The target is a DUF3828 domain-containing protein from Nocardia. Its binding site spans helices and strands that present hydrophobic side chains among arginines and glutamines, along with a neighbouring loop bearing valine and leucine.

Target sequence: MFRITLRHFAITLPPAAVAVSALVVTPPAAAAPTDPVQLAACDFGRQLTTFDFNRYDEYDRRVLDRSTGAFREQFESSAADRRARATGSHTIAEAKTVECRTEAADAEHAEILVTVDQSTRSDVTLGLPQPTRSSMRVFLDNVDGRWLAGRVDQIPPAN

The binder is a 69-residue minibinder with two helices and a short tail.

Starting sequence: GVTEAQRAQRGKEMKEAYLKVLDYLENYAGSGDEEALREAEEAADEMDRIINLANQDMMDLIFNDEKAR

Modelled complex:
Amino acid sequence: MFRITLRHFAITLPPAAVAVSALVVTPPAAAAPTDPVQLAACDFGRQLTTFDFNRYDEYDRRVLDRSTGAFREQFESSAADRRARATGSHTIAEAKTVECRTEAADAEHAEILVTVDQSTRSDVTLGLPQPTRSSMRVFLDNVDGRWLAGRVDQIPPAN
Amino acid sequence: GVTEAQRAQRGKEMKEAYLKVLDYLENYAGSGDEEALREAEEAADEMDRIINLANQDMMDLIFNDEKAR
């Protein structure tokens, strides 16, 4: 958040000491999910929000491998547009923390709230890594013992 | 959806806002002018808005929302 960083910076430090936040990625010490469906949802959320325009085919493969149903079809149908957007803006995104909360679950279906904090850089960020945050509701289906994302509803950021 | 031309305009607006932040902070540091600080905060808010819109556009494509096209 430029505003939060700027306010703290402007109050306490001279402007000539602009520190570009070099993100030292250390995984949070939060307890790992022990529930297989939560593990699958968090892994899916991480894969969905981690991509590099230079290796975009790998991103598509990772997400499709974790997908089924309507979401898989939707994701395949948008592949060309997503690649063009990421390549045109030189976007690199990496999930830093992923949090998951089970909303509902049974043996065949689950609804998991997934929130991801990313480090994102692109032409819009002037090539500098900036924190971004995404929230989604992931509907997982148990397909022969594998929990796959069959539907994903975006949770828009508050305004 | 957001067009390619609109996305290019965002890039230009982002650069302009960033340069404003630097200029206003320099003025504030040199003079203590609280109006310069307030203007830097407004430019920084514009930068945050642009970044959030770009992130939302990418997420809308990932979710295949017709409005993102």
């Amino acid at each position: 958040m430029f505003r939060i960083t700027l306010r703290h910076f402007a109050i306490t430090l001279p402007p000539a000491a602009v520190a570009v936040s070099a993100l030292v990625v250390t995984p949070p010490a939060a307890a790992a999910p022990t529930d297989p469906v939560q593990l699958a949802a968090c892994d899916f959320g991480r894969q969905l929000t981690t991509f590099d325009f230079n290796r975009y085919d790998e991103y598509d493969r990772r997400v499709l491998d974790r997908s089924t149903g309507a979401f898989r079809e939707q994701f395949e149908s948008s592949a060309a547009d997503r690649r063009a957007r990421a390549t045109g803006s030189h976007t690199i995104a990496e999930a830093k923390t992923v949090e998951c909360r089970t909303e509902a679950a049974d043996a065949e279906h689950a609804e998991i709230l997934v929130t991801v904090d990313q480090s994102t850089r692109s032409d819009v960020t002037l090539g500098l890594p900036q924190p971004t945050r995404s929230s989604m509701r992931v509907f997982l289906d148990n397909v022969d013992g594998r929990w796959l994302a069959g539907r994903v509803d975006q949770i828009p950021p508050a305004n | 959806g957001v067009t390619e031309a609109q996305r290019a305009q965002r890039g230009k607006e982002m650069k302009e806002a960033y340069l404003k932040v630097l200029d206003y902070l320099e003025n504030y540091a040199g003079s203590g002018d609280e109006e310069a600080l307030r203007e830097a905060e407004e430019a920084a808010d514009e930068m945050d808005r642009i970044i959030n819109l770009a992130n939302q556009d990418m997420m809308d494509l990932i979710f295949n929302d017709e409005k993102a096209r």

The structures and binding effects below may be plausible, but all are computed predictions and none has been measured. Each design is built on the running best, initially the starting sequence, and compared with it. Residues belong to the binder unless labelled as the target's.

## Design 1: Leu25Glu

Introduce Leu25Glu and what you get is no real shift in predicted binding. Leu25, in the first helix, rests against target Leu6, whereas glutamate finds no lasting partner. Some second-helix contacts with target Phe2 and Arg3 also disappear, which suggests that the target's N-terminal stretch contributes little. The change is not kept.

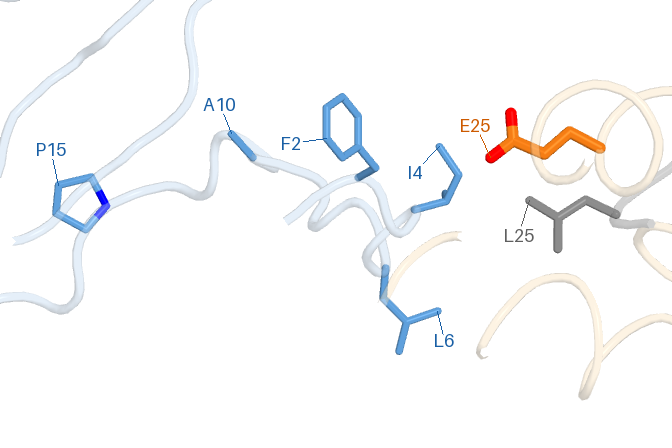
Leu25Glu near target Phe2, Ile4 and Leu6, with the old side chain in gray, the new one in orange and target residues in blue. In every panel, a dashed line is a polar contact in that particular model; the description keeps to bonds found in a majority of the models.

## Design 2: Leu61Phe

With Leu61Phe in place, modelled binding is weaker than for the running best. Leu61, late in the second helix, lies against target Asp81, Arg82 and Arg85, whose side chains offer carbon surface as well as charge. The variant has no reliable pose, so it is only an inference that a rigid ring fits this spot poorly. Leucine stays.

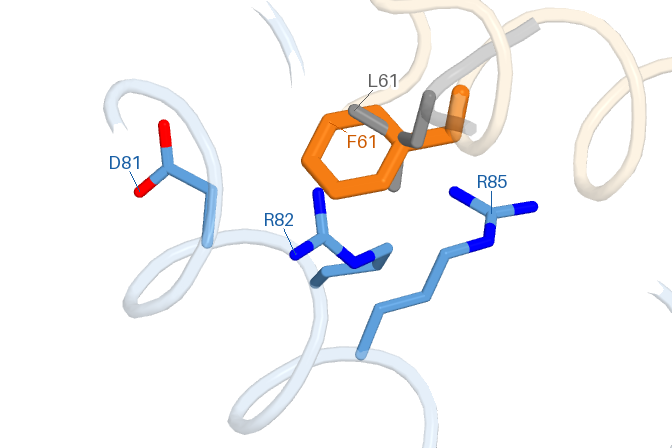
Leu61Phe beside target Asp81, Arg82 and Arg85.

## Design 3: Leu25Phe + Ile50Lys

In silico, the Leu25Phe + Ile50Lys variant's affinity declines relative to the running best. Beforehand, Leu25 touches target Leu6, and Ile50 in the second helix only grazes target Val124. The variant cannot be placed with confidence, and either the added bulk or the new charge could be responsible. Both changes are dropped.

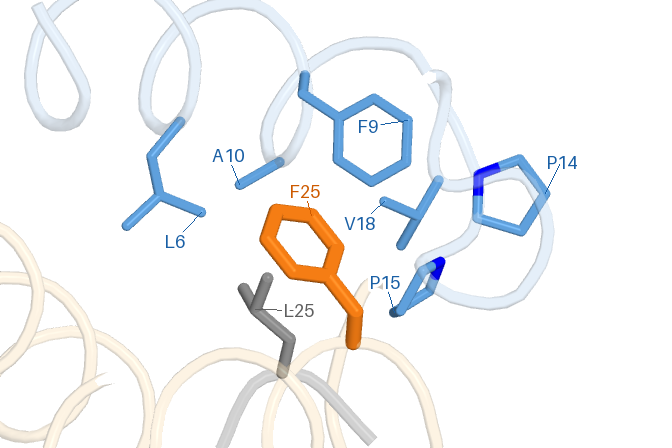
Leu25Phe, laid onto the earlier design's pose, near target Leu6, Phe9 and Val18.

## Design 4: Gln56Val + Asp60Thr

The binder bearing Gln56Val + Asp60Thr is predicted to stick about as well as the running best. In the second helix, Gln56 gives up its hydrogen bond to target Gln154, and valine leans on target Pro157 instead. Thr60 now hydrogen-bonds to that same glutamine, which Asp60 hardly reached. It looks like an even trade, and neither change is kept.

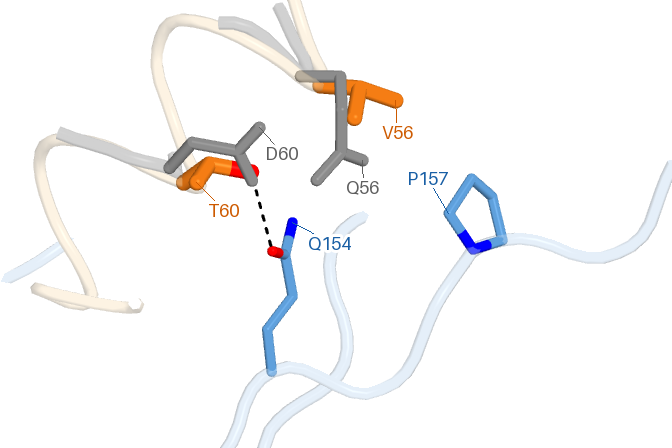
Gln56Val + Asp60Thr with target Gln154 and Pro157.

## Design 5: Met14Ile

Introduce Met14Ile and you get a large decline in predicted binding. Met14, in the first helix, reaches target Phe2 and Leu126, while the isoleucine variant has no dependable pose. Both side chains are hydrophobic, so shape is the likelier issue: isoleucine is shorter and branches next to the backbone. The change is discarded.

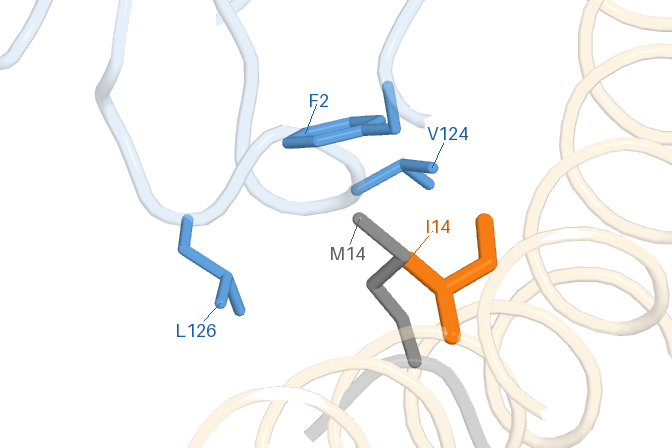
Met14Ile, laid onto the earlier design's pose, with target Phe2, Val124 and Leu126.

## Design 6: Asp45Glu

With Asp45Glu in place, computed binding is about the same as for the running best. Asp45, in the second helix, forms a salt bridge with target Arg3. The longer glutamate still touches that arginine but loses the bridge, apparently at little cost, as is common for exposed ion pairs. Aspartate stays.

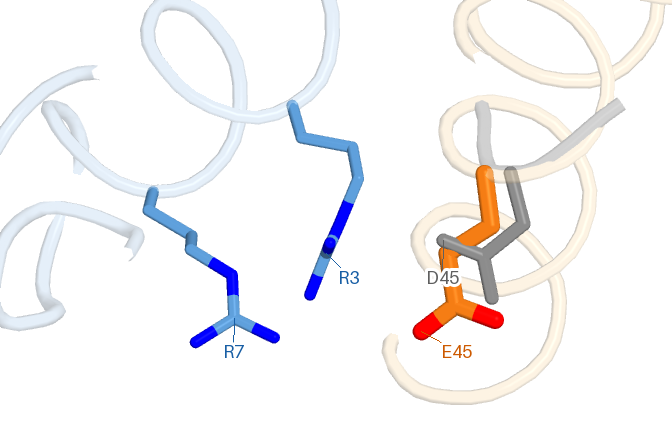
Asp45Glu near target Arg3 and Arg7.

## Design 7: Asp48Glu

In silico, the Asp48Glu variant's affinity is on par with the running best. Asp48, midway along the second helix, sits against target Met1 and Phe2 and hydrogen-bonds to the backbone of target Phe2 and Arg3. Glutamate only brushes this segment, though new contacts from Leu37 to target Leu6 and Arg7 may compensate. The change is not carried forward.

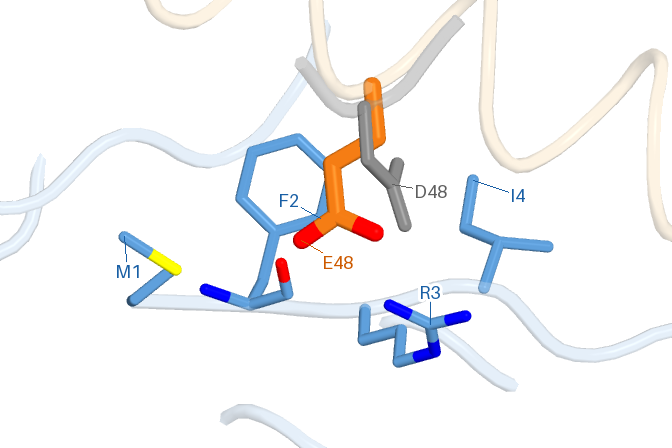
Asp48Glu with target Met1, Phe2, Arg3 and Ile4.

## Design 8: Leu61His

The binder bearing Leu61His is expected to stick worse than the running best. No trustworthy pose shows what replaces leucine's packing against target Asp81, Arg82 and Arg85. Since a polar ring and a nonpolar ring both fall short, this spot probably prefers an aliphatic shape despite its charged surroundings. Leu61 remains.

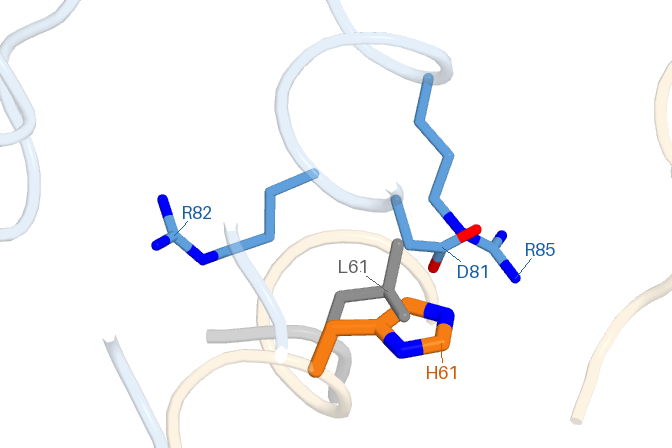
Leu61His beside target Asp81, Arg82 and Arg85.

## Design 9: Asp48Pro

Introduce Asp48Pro and the result is a decline in predicted binding. The pose is uncertain, but losing aspartate's hydrogen bonds to the target backbone is an unlikely explanation alone, because glutamate loses them without penalty. More plausibly, proline, which lacks a backbone NH, distorts the second helix. Aspartate is retained.

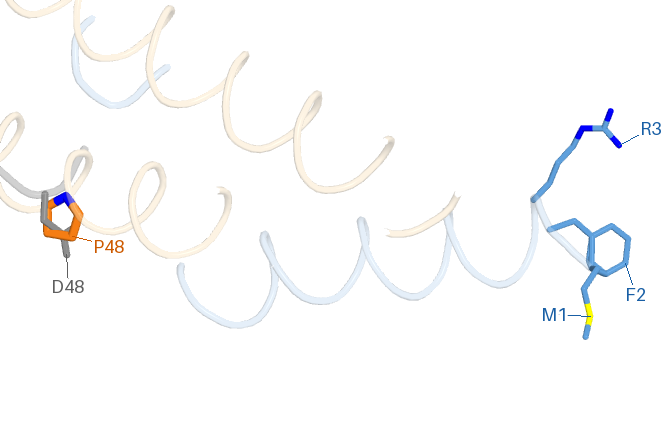
Asp48Pro with target Met1, Phe2 and Arg3.

## Design 10: Arg10Trp

With Arg10Trp in place, predicted binding is stronger than for the running best. Neither side chain at this first-helix position holds a steady contact with the target, so direct contacts don't explain the gain. Elsewhere, Asp57 gains a salt bridge to target Arg85, while Glu41 loses its bridge to target Arg7 and Ile51 leaves target Thr125. Tryptophan may influence how the binder's helices settle. This becomes the running best.

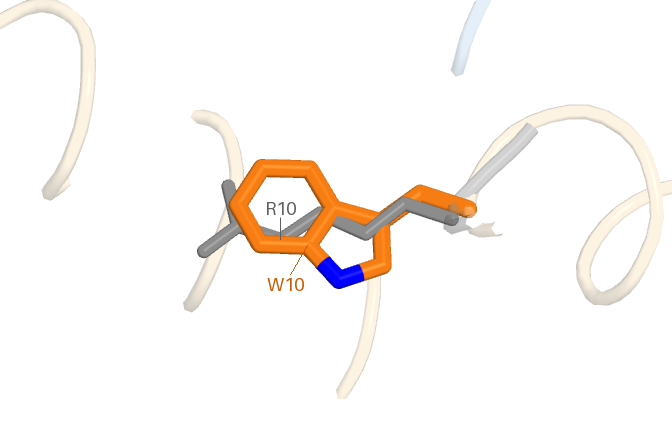
Arg10Trp, with no target residue close enough to be drawn.

## Design 11: Met14Phe

In silico, the Met14Phe variant's affinity improves over the running best. Methionine by now touches only target Leu126, whereas phenylalanine spreads across target Val124, Thr125, Leu126 and Gln130. Trp10 also meets target Val124, and Tyr18 moves from target Leu126 to Leu128. A broad nonpolar ring seems to suit this largely hydrophobic loop, and Phe14 is carried forward.

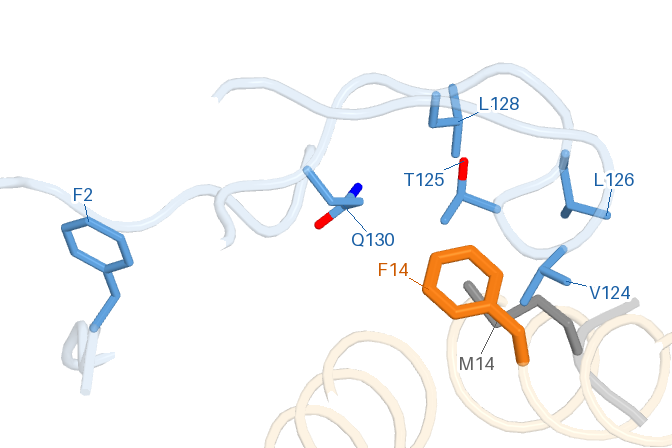
Met14Phe with target Val124, Thr125, Leu126, Leu128 and Gln130.

## Design 12: Leu25Glu + Asp65Pro

The binder bearing Leu25Glu + Asp65Pro is predicted to stick better than the running best. Position 25 lets go of target Leu6 and Val18. In the tail, where Asp65 had no stable partner, proline settles against target Gln74 and Ser78 and may also stiffen the backbone. Leu25Glu alone was neutral in design 1, which points to the proline, although that comparison used an earlier background. Both changes are kept.

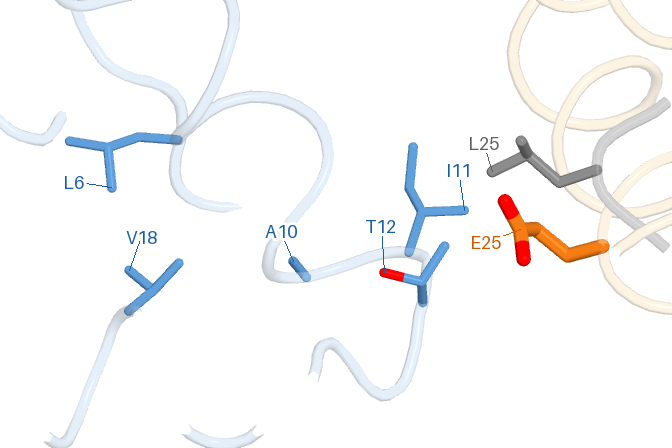
Leu25Glu near target Leu6, Ala10 and Val18.

## Design 13: Lys15Met + Ile62Trp

Introduce Lys15Met + Ile62Trp and what you get is a steep decline in modelled binding. Position 15, in the first helix, touches target Leu126 either way. At the end of the second helix, Trp62 keeps isoleucine's contacts with target Leu48 and Gln74, adding packing on target Thr49 and a hydrogen bond to target Tyr59.

However, the pose shifts: Met58 leaves target Arg85 and Thr91, and Ala54 leaves target Val124. The bulky indole may push the binder out of position, but the changes are not tested separately. Neither is kept.

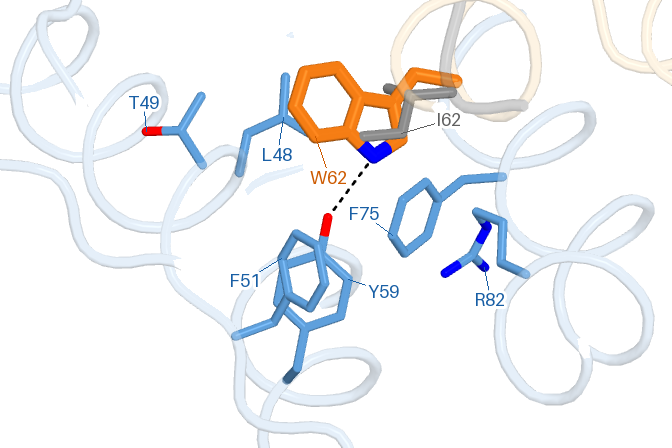
Ile62Trp among target Leu48, Thr49, Phe51 and Tyr59.

## Design 14: Val2Glu + Phe14Arg

With Val2Glu + Phe14Arg in place, computed binding is far weaker than for the running best. Val2, near the binder's N-terminus, only skims target Arg85, while Phe14 covers target Thr125, Leu126 and Gln130. Swapping that ring for a charge is the natural suspect, though a paired change with no reliable pose cannot settle it. Both are dropped.

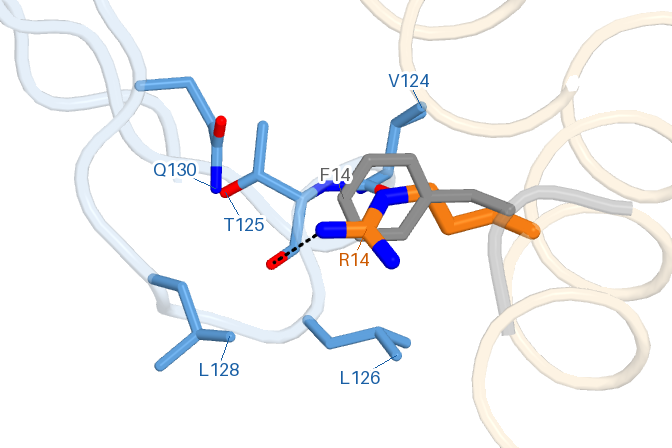
Phe14Arg with target Val124, Thr125, Leu126 and Gln130.

## Design 15: Arg7Lys

In silico, the Arg7Lys variant's affinity falls relative to the running best. The binder's Arg7, in the first helix, lies against target Arg85 despite their like charges. Lysine keeps the charge nearby but loses the packing. Flat guanidinium groups can stack, so arginine may offset the repulsion in a way lysine cannot. Arginine stays.

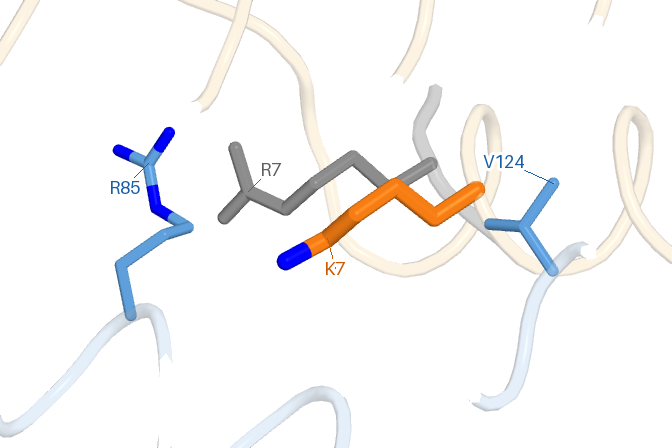
Arg7Lys near target Arg85 and Val124.

## Design 16: Phe14His + Ala44Glu

The binder bearing Phe14His + Ala44Glu is expected to stick worse than the running best. Histidine still touches target Thr125 and hydrogen-bonds to the backbone of target Val124, but gives up target Leu126 and Gln130. Position 44, in the second helix, has no lasting target contact either way. Reduced loop coverage is a plausible cause, though Glu44 could also affect the binder itself. Neither change is adopted.

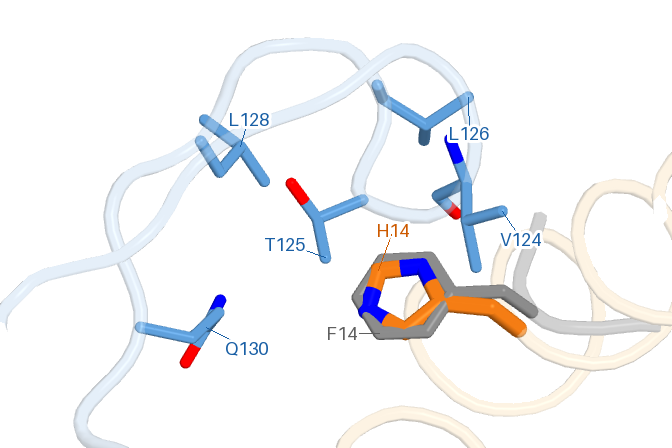
Phe14His with target Val124, Thr125, Leu126 and Gln130.

## Design 17: Phe63Leu

Introduce Phe63Leu and you get essentially no shift in predicted binding. At the start of the tail, leucine preserves the packing on target Val152 and Gln154 and the backbone hydrogen bond to target Gln74, but no longer reaches target Leu48 or Met136. New contacts elsewhere, including those from Asn55 and Met59 to target Ser134, may make up the difference. Phe63 is retained.

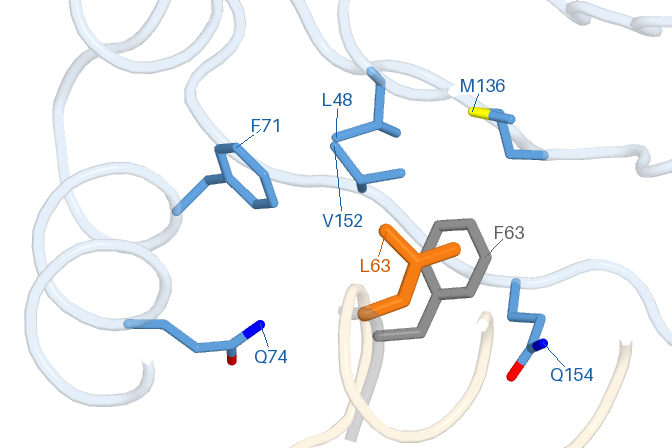
Phe63Leu among target Leu48, Gln74, Met136, Val152 and Gln154.

## Design 18: Trp10Tyr

With Trp10Tyr in place, modelled binding is weaker than for the running best. Both rings only graze target Val124, and Leu61 even gains a backbone hydrogen bond to target Ser78, so the contacts don't account for the drop. An aromatic ring alone appears insufficient here, and tryptophan stays.

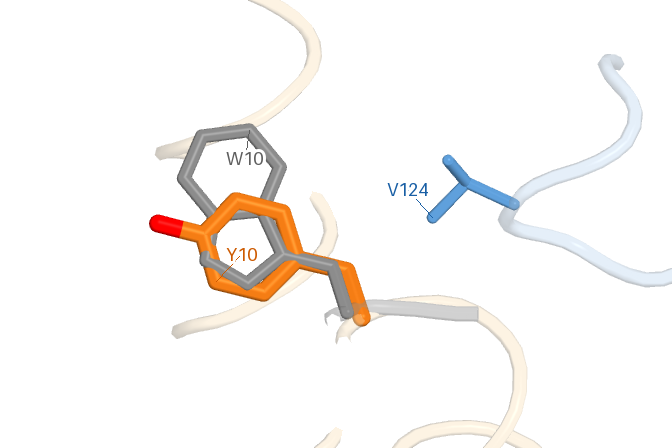
Trp10Tyr beside target Val124.

## Design 19: Trp10Val

In silico, the Trp10Val variant's affinity declines sharply relative to the running best. Valine actually rests on target Val124, which tryptophan only brushes, and Ile62 gains target Phe71 and Phe75, although Ala54 loses target Val124. These contacts hardly explain so large a fall. Perhaps the big indole supports the binder's own structure better than arginine, tyrosine or valine can. The change is rejected.

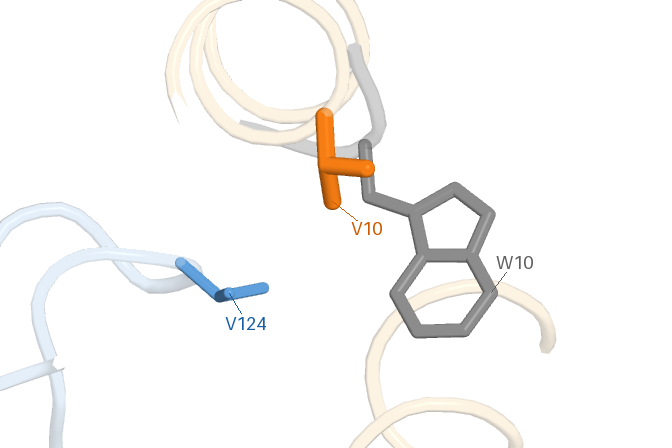
Trp10Val beside target Val124.

## Taking stock

The overall best is design 12, which carries Arg10Trp + Met14Phe + Leu25Glu + Asp65Pro. It is predicted to bind far better than the start, and its interface is modelled with confidence.

Final sequence: GVTEAQRAQWGKEFKEAYLKVLDYEENYAGSGDEEALREAEEAADEMDRIINLANQDMMDLIFNPEKAR

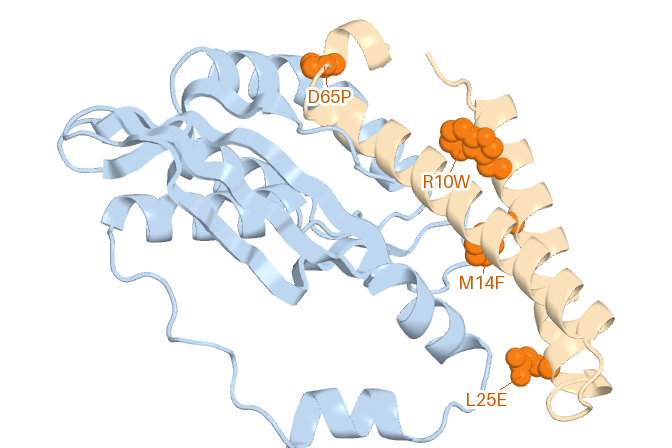
The whole final complex, with the target in pale blue, the binder in pale orange and the side chains that differ from the start as orange spheres.

So what does this target want? At its loop around Val124 to Leu128, the predictions favor a broad nonpolar ring at binder position 14, flanked by Lys15, Tyr18 and Ala54. They also favor tryptophan at 10, though it has little direct contact, and arginine over lysine at 7, beside target Arg85.

Across the target's helices and strands, the modelled interface rests on hydrophobic Met58, Met59, Leu61, Ile62 and Phe63, with leucine tolerated at 63. Pro65 adds packing at the edge, Gln56 hydrogen-bonds to target Gln154, and Asp57 and Arg69 form salt bridges with target Arg85 and Asp81, respectively. Contacts with the target's N-terminal stretch appear dispensable.

The predictions argue against isoleucine at 14, tyrosine or valine at 10, rings at 61 and proline within the second helix at 48. Less certainly, because the evidence comes from paired changes, they also disfavor a polar or charged residue at 14 and tryptophan's bulk at 62.